# Design review: a minibinder against an HNHc domain containing protein

The target is an HNHc domain containing protein.

Target sequence: MTPKQFQKLVDRDVCCLHCGETERISPNHRANRGMGGSKALDRPSNLIVLCSEMNSLIESNWFHALLAKEYGWKLERWQVPEDEPVFDSRLWKWFKLDNDFNRVPIDMPKPIARSKYENPLD

Starting binder sequence: NEEIEMMEELLQEYMQQREKYKDKLEDDGISEDEKERAEDRYRRADRMIKYIEKKLKAVRRRQ

All structures and binding effects described here come from computation, not measurement.

## Step 1

The starting binder, the initial reference, takes E to W at position 3, M to S at position 7 and R to A at position 41. Predicted affinity falls sharply. In helix 1, W3 lies against target N61, W62 and F63 but loses E3's hydrogen bond to W62, while S7 offers that ring less nonpolar surface. In helix 2, A41 loses the hydrogen bond to the backbone of target D107. The binder shifts, and no single mutation can be blamed.

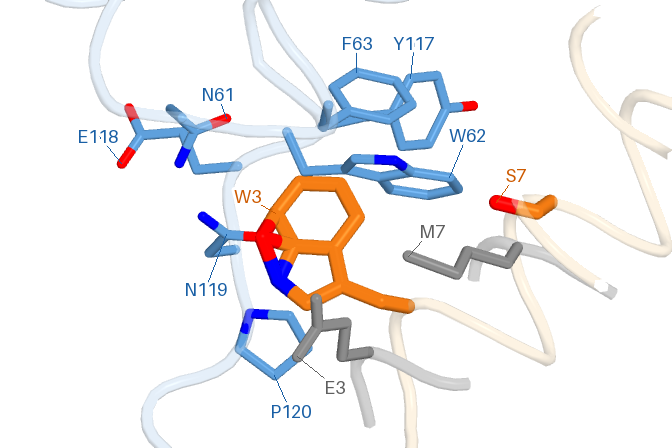
Binder E to W at position 3 and M to S at position 7 near target W62 and F63, with old side chains gray, new ones orange and target residues blue. Throughout, dashed lines are the polar contacts of just the one model drawn; the text counts only contacts that most of the models share.

## Step 2

With E to Y at position 13, R to A at position 47 and M to E at position 48, predicted affinity is far lower. No reliable complex emerges. In the reference, helix 2's R47 forms a salt bridge with target E84, and M48 rests on target L66, K69 and E70. Removing the bridge and placing an acid beside E70 may both hurt.

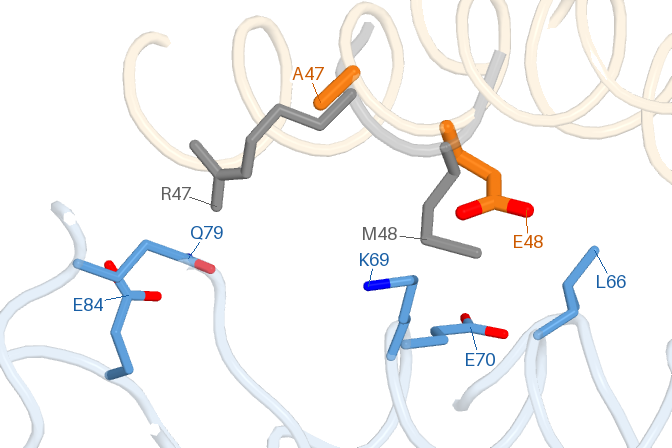
M to E at position 48 and R to A at position 47, overlaid on the reference pose near target L66, E70 and E84.

## Step 3

Mutating M to E at position 6 and R to A at position 41 leaves predicted affinity about the same, and the reference stays. E6 keeps contact with target W62 but not F63; A41 keeps target P109 but not D107. New salt bridges, from binder D40 to target K96 and binder R43 to target E84, may compensate.

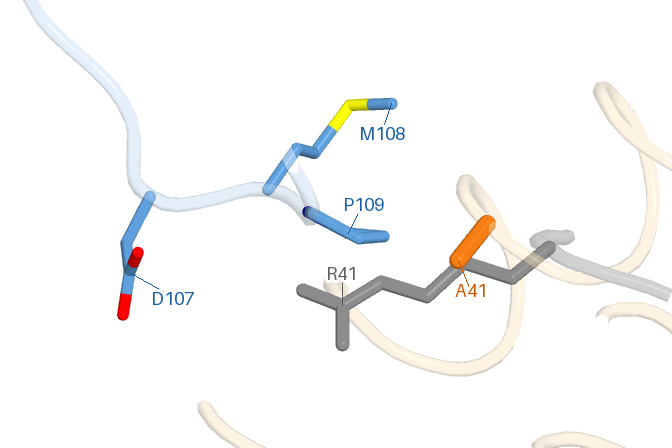
R to A at position 41 beside target D107, M108 and P109.

## Step 4

After Q to L at position 17 and R to H at position 44, predicted affinity is essentially unchanged, so neither is kept. L17 loses contact with target I112. H44 preserves arginine's hydrogen bond to the target E70 backbone and adds packing against target W94. The binder shifts, trading contacts: its L10 moves from target W62 and F63 to I112 and A113.

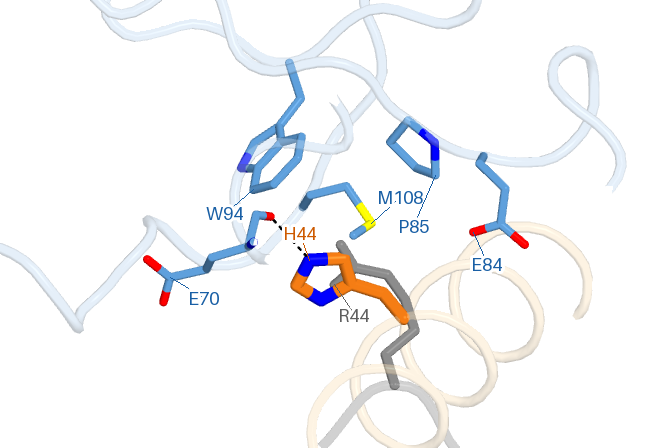
R to H at position 44 near target E70, W94 and M108.

## Step 5

This step combines M to F at position 7, R to K at position 44 and M to L at position 48. Predicted affinity decreases greatly. The old residues touch target W62, the E70 backbone and L66, respectively, but the variant's placement is too uncertain to show which change matters.

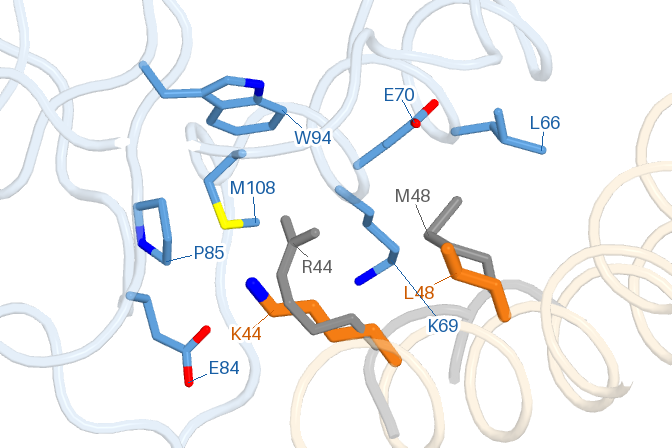
M to L at position 48 and R to K at position 44, overlaid on the reference pose near target L66, E70 and M108.

## Step 6

With E to Q at position 3, Y to M at position 14 and Y to M at position 51, predicted affinity falls steeply. In the reference, both tyrosines lie against target L66, and Y14 hydrogen-bonds to target E70. Methionine has neither ring nor hydroxyl, a plausible cause, although no dependable structure confirms it.

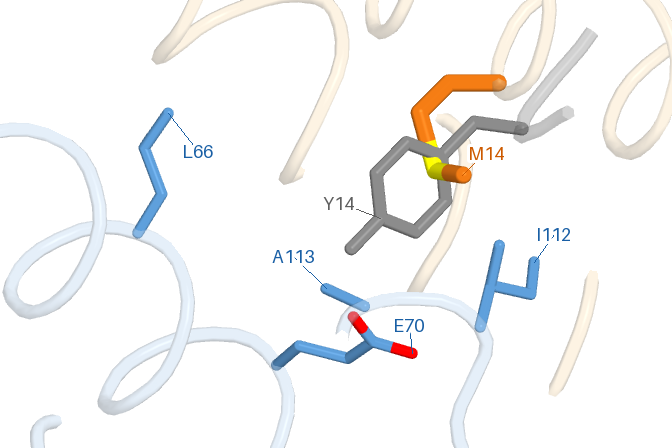
Y to M at position 14 near target L66, E70 and I112.

## Step 7

The mutations are E to V at position 13, Y to H at position 21 and M to Q at position 48. Predicted affinity is much lower, and the binding mode is unresolved. Binder E13 contacts target I112, while Y21 only grazes target P109. Polar glutamine may be a poor substitute for M48 against target L66.

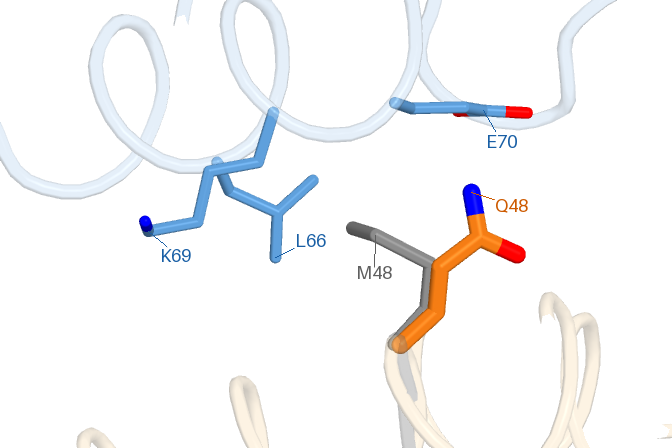
M to Q at position 48, overlaid on the reference pose beside target L66, K69 and E70.

## Step 8

Helix 1 takes E to L at position 13 and Q to R at position 17. Predicted affinity rises, making this variant the reference. Both positions still contact target I112, whose nonpolar side chain probably suits leucine better than glutamate, and R17 adds a hydrogen bond to the target K110 backbone. Either mutation could be responsible. Binder R44 releases the target E70 backbone and here forms a salt bridge with target E84.

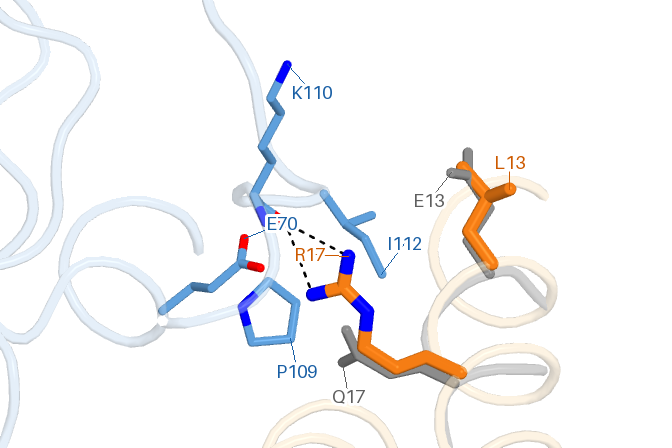
Q to R at position 17 and E to L at position 13 near target K110 and I112.

## Step 9

On mutating Y to N at position 14 and R to Y at position 44, predicted affinity decreases sharply. The binder cannot be placed reliably. Asparagine is probably too short to span target L66, E70 and I112 as Y14 does, and Y44 has no charge to pair with target E84.

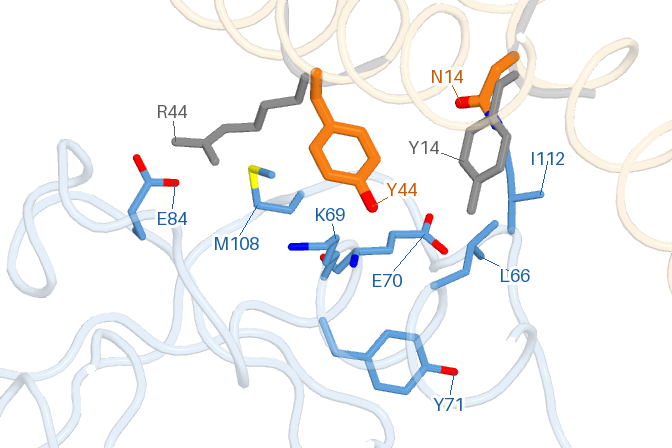
R to Y at position 44 and Y to N at position 14, overlaid on the reference pose near target L66, E70 and E84.

## Step 10

Next come L to F at position 10, R to Y at position 17 and R to K at position 44. Predicted affinity is far lower, with no trustworthy structure. Phenylalanine might crowd target W62 and F63, where L10 fits, while replacing the arginines puts their bonds to target K110 and E84 at risk.

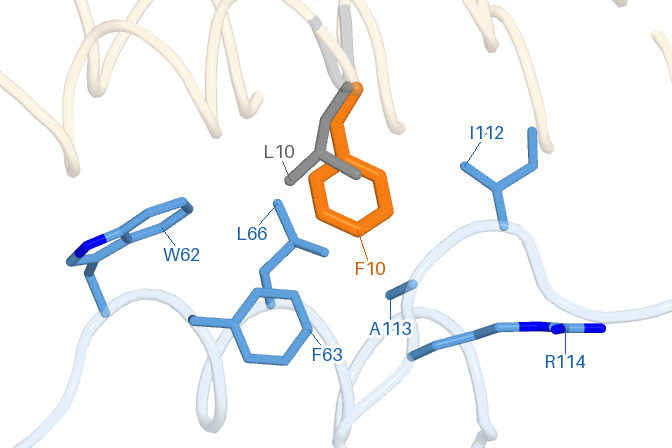
L to F at position 10, overlaid on the reference pose near target W62 and F63.

## Step 11

The binder receives Y to E at position 14, R to Q at position 17 and R to D at position 41. Predicted affinity falls heavily. The new geometry is uncertain, but Y14 bonds to target E70 and R41 to target D107 in the reference, so acids here would probably be repelled. Q17 also undoes a mutation from step 8.

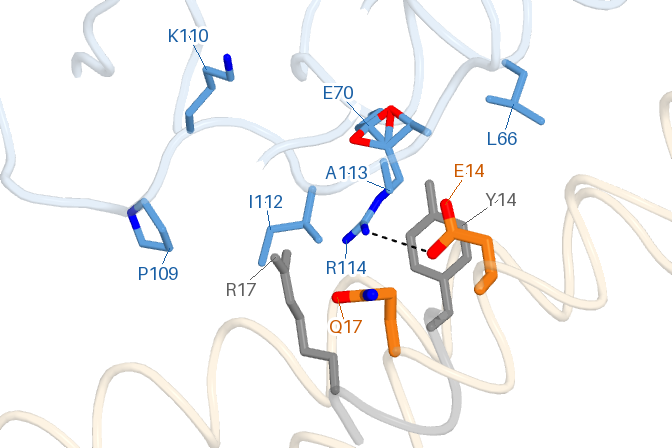
Y to E at position 14 and R to Q at position 17 near target E70, K110 and I112.

## Step 12

With R to M at position 17 and R to V at position 44, predicted affinity is much lower. No clear binding mode is found. Neither nonpolar side chain can reproduce arginine's bond to the target K110 backbone or E84, which may explain the loss.

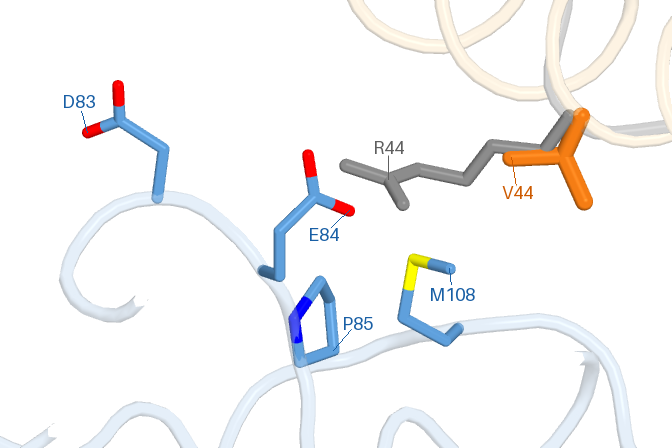
R to V at position 44, overlaid on the reference pose near target E84 and P85.

## Step 13

Helix 2 takes R to F at position 44, M to R at position 48 and K to R at position 55. Predicted affinity decreases steeply, and the complex is poorly defined. F44 cannot form the salt bridge to target E84, and R48 would bring charge against target L66. Binder K55 has no stable partner in the reference, making it a less likely cause.

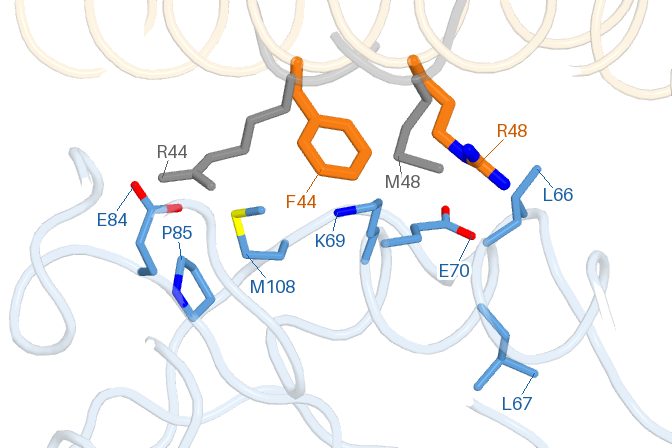
R to F at position 44 and M to R at position 48, overlaid on the reference pose near target L66, K69 and E84.

## Step 14

This step combines R to E at position 37, M to L at position 48 and Y to F at position 51. Predicted affinity increases, and all three enter the reference. Position 37 has no lasting target contact before or after. L48 retains methionine's packing against target L66, K69 and E70, while F51 keeps target L66 and K69 and adds A65. Binder Y14 and R47 gain hydrogen bonds to the backbones of target A113 and K69, respectively. A closer nonpolar fit is plausible, though no mutation is tested alone.

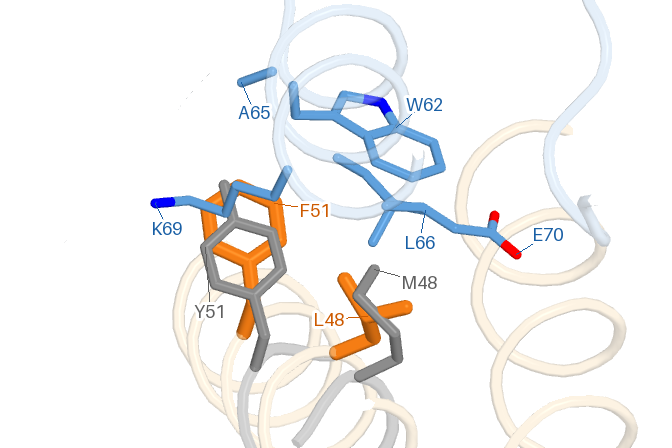
Y to F at position 51 and M to L at position 48 near target A65, L66 and K69.

## Step 15

After D to R at position 40 and R to K at position 44, predicted affinity is far lower. The binder moves: K44 only brushes target C19, E21, C51 and E53, whereas R44 holds target E84, P85 and M108. Position 40, previously without a steady partner, now brings a positive charge near target R24, which is probably unfavorable.

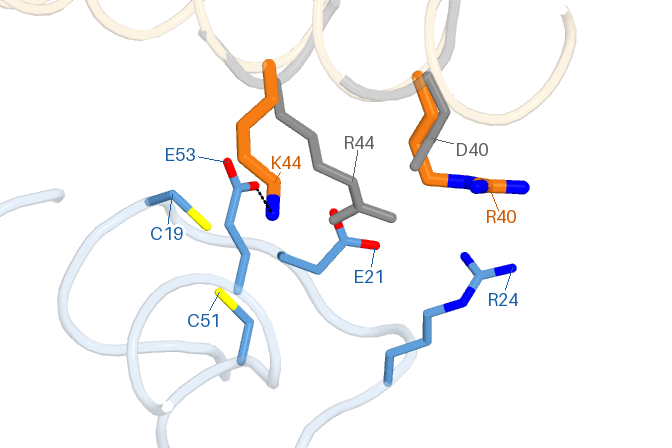
R to K at position 44 and D to R at position 40 near target E21, R24 and E53, with the old binder overlaid on the new pose.

## Step 16

The mutations are E to F at position 3, R to W at position 17 and R to M at position 44. Predicted affinity falls greatly, leaving no credible pose. Lost polar bonds are a likely cause: in the reference, E3 bonds to target W62, R17 to target E70 and K110, and R44 to target E84.

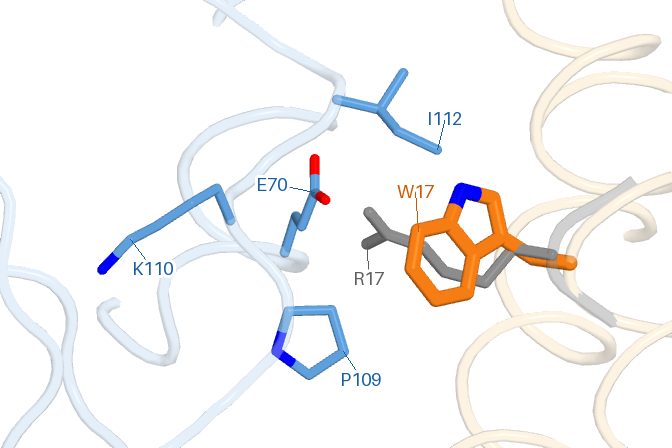
R to W at position 17, overlaid on the reference pose near target E70, K110 and I112.

## Step 17

With D to E at position 33 and R to K at position 44, predicted affinity decreases sharply. K44 bonds to the target E70 backbone instead of pairing with E84, and helix 1 loses contacts along target K110, I112 and A113. Neither residue at position 33 engages the target steadily, so lysine is the likelier cause, suggesting that positive charge alone is insufficient at position 44.

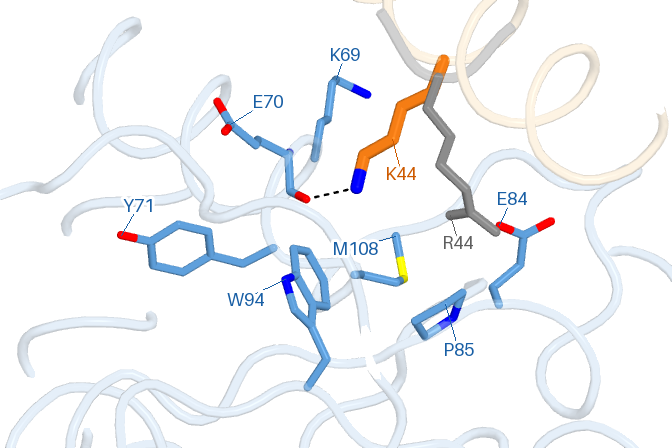
R to K at position 44 near target E70, E84 and P85.

## Step 18

The binder receives M to I at position 6, R to K at position 44 and R to S at position 47. Predicted affinity is much lower, and the placement is uncertain. Besides the recurring lysine, serine is probably too short to replace R47's bonds to target E76, Q79 and the K69 and K74 backbones. Branched isoleucine may also fit target W62 and F63 differently from M6.

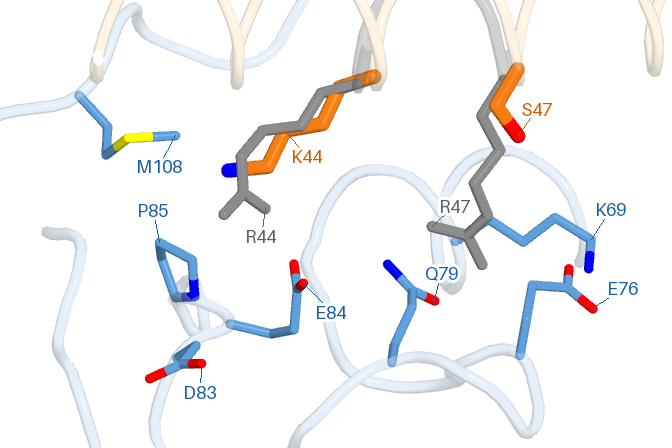
R to S at position 47 and R to K at position 44, overlaid on the reference pose near target E76, Q79 and E84.

## The resulting design

The best design is the step 14 variant, whose predicted affinity is higher than the starting binder's. It carries L13 and R17 from step 8, plus E37, L48 and F51.

Final binder sequence: NEEIEMMEELLQLYMQRREKYKDKLEDDGISEDEKEEAEDRYRRADRLIKFIEKKLKAVRRRQ

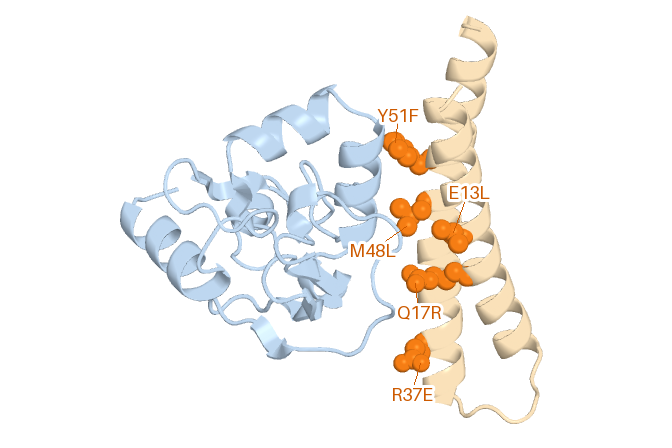
The final complex, with the target pale blue, the binder pale orange and side chains that differ from the start as orange spheres.

## What this target wants from a binder

The predictions favor a nonpolar center. Binder M6, M7 and L10 cover the target's W62 and F63 patch, with binder E3 hydrogen-bonding to W62. Binder L48, F51 and I52 gather around target L66, and binder L13 meets target I112. Tyrosine at position 14 links L66 and I112 while bonding to target E70; every variant replacing it has far lower predicted affinity, though always alongside other mutations.

Around that center, the predictions favor arginines reaching target acids and backbone: position 17 for E70 and K110, position 44 for E84, and position 47 for E76 and its neighbors. Binder positions 6 and 41 appear more forgiving, at least in the starting design.

The predictions argue against polar or charged residues at position 48 and acids facing target E70. They also discourage replacing binder R44, even with lysine: only histidine is tolerated, and only as tested in the starting design. Because all mutations come in groups, these preferences remain inferences, and a poor combination need not rule out its members, as L48 shows in steps 5 and 14.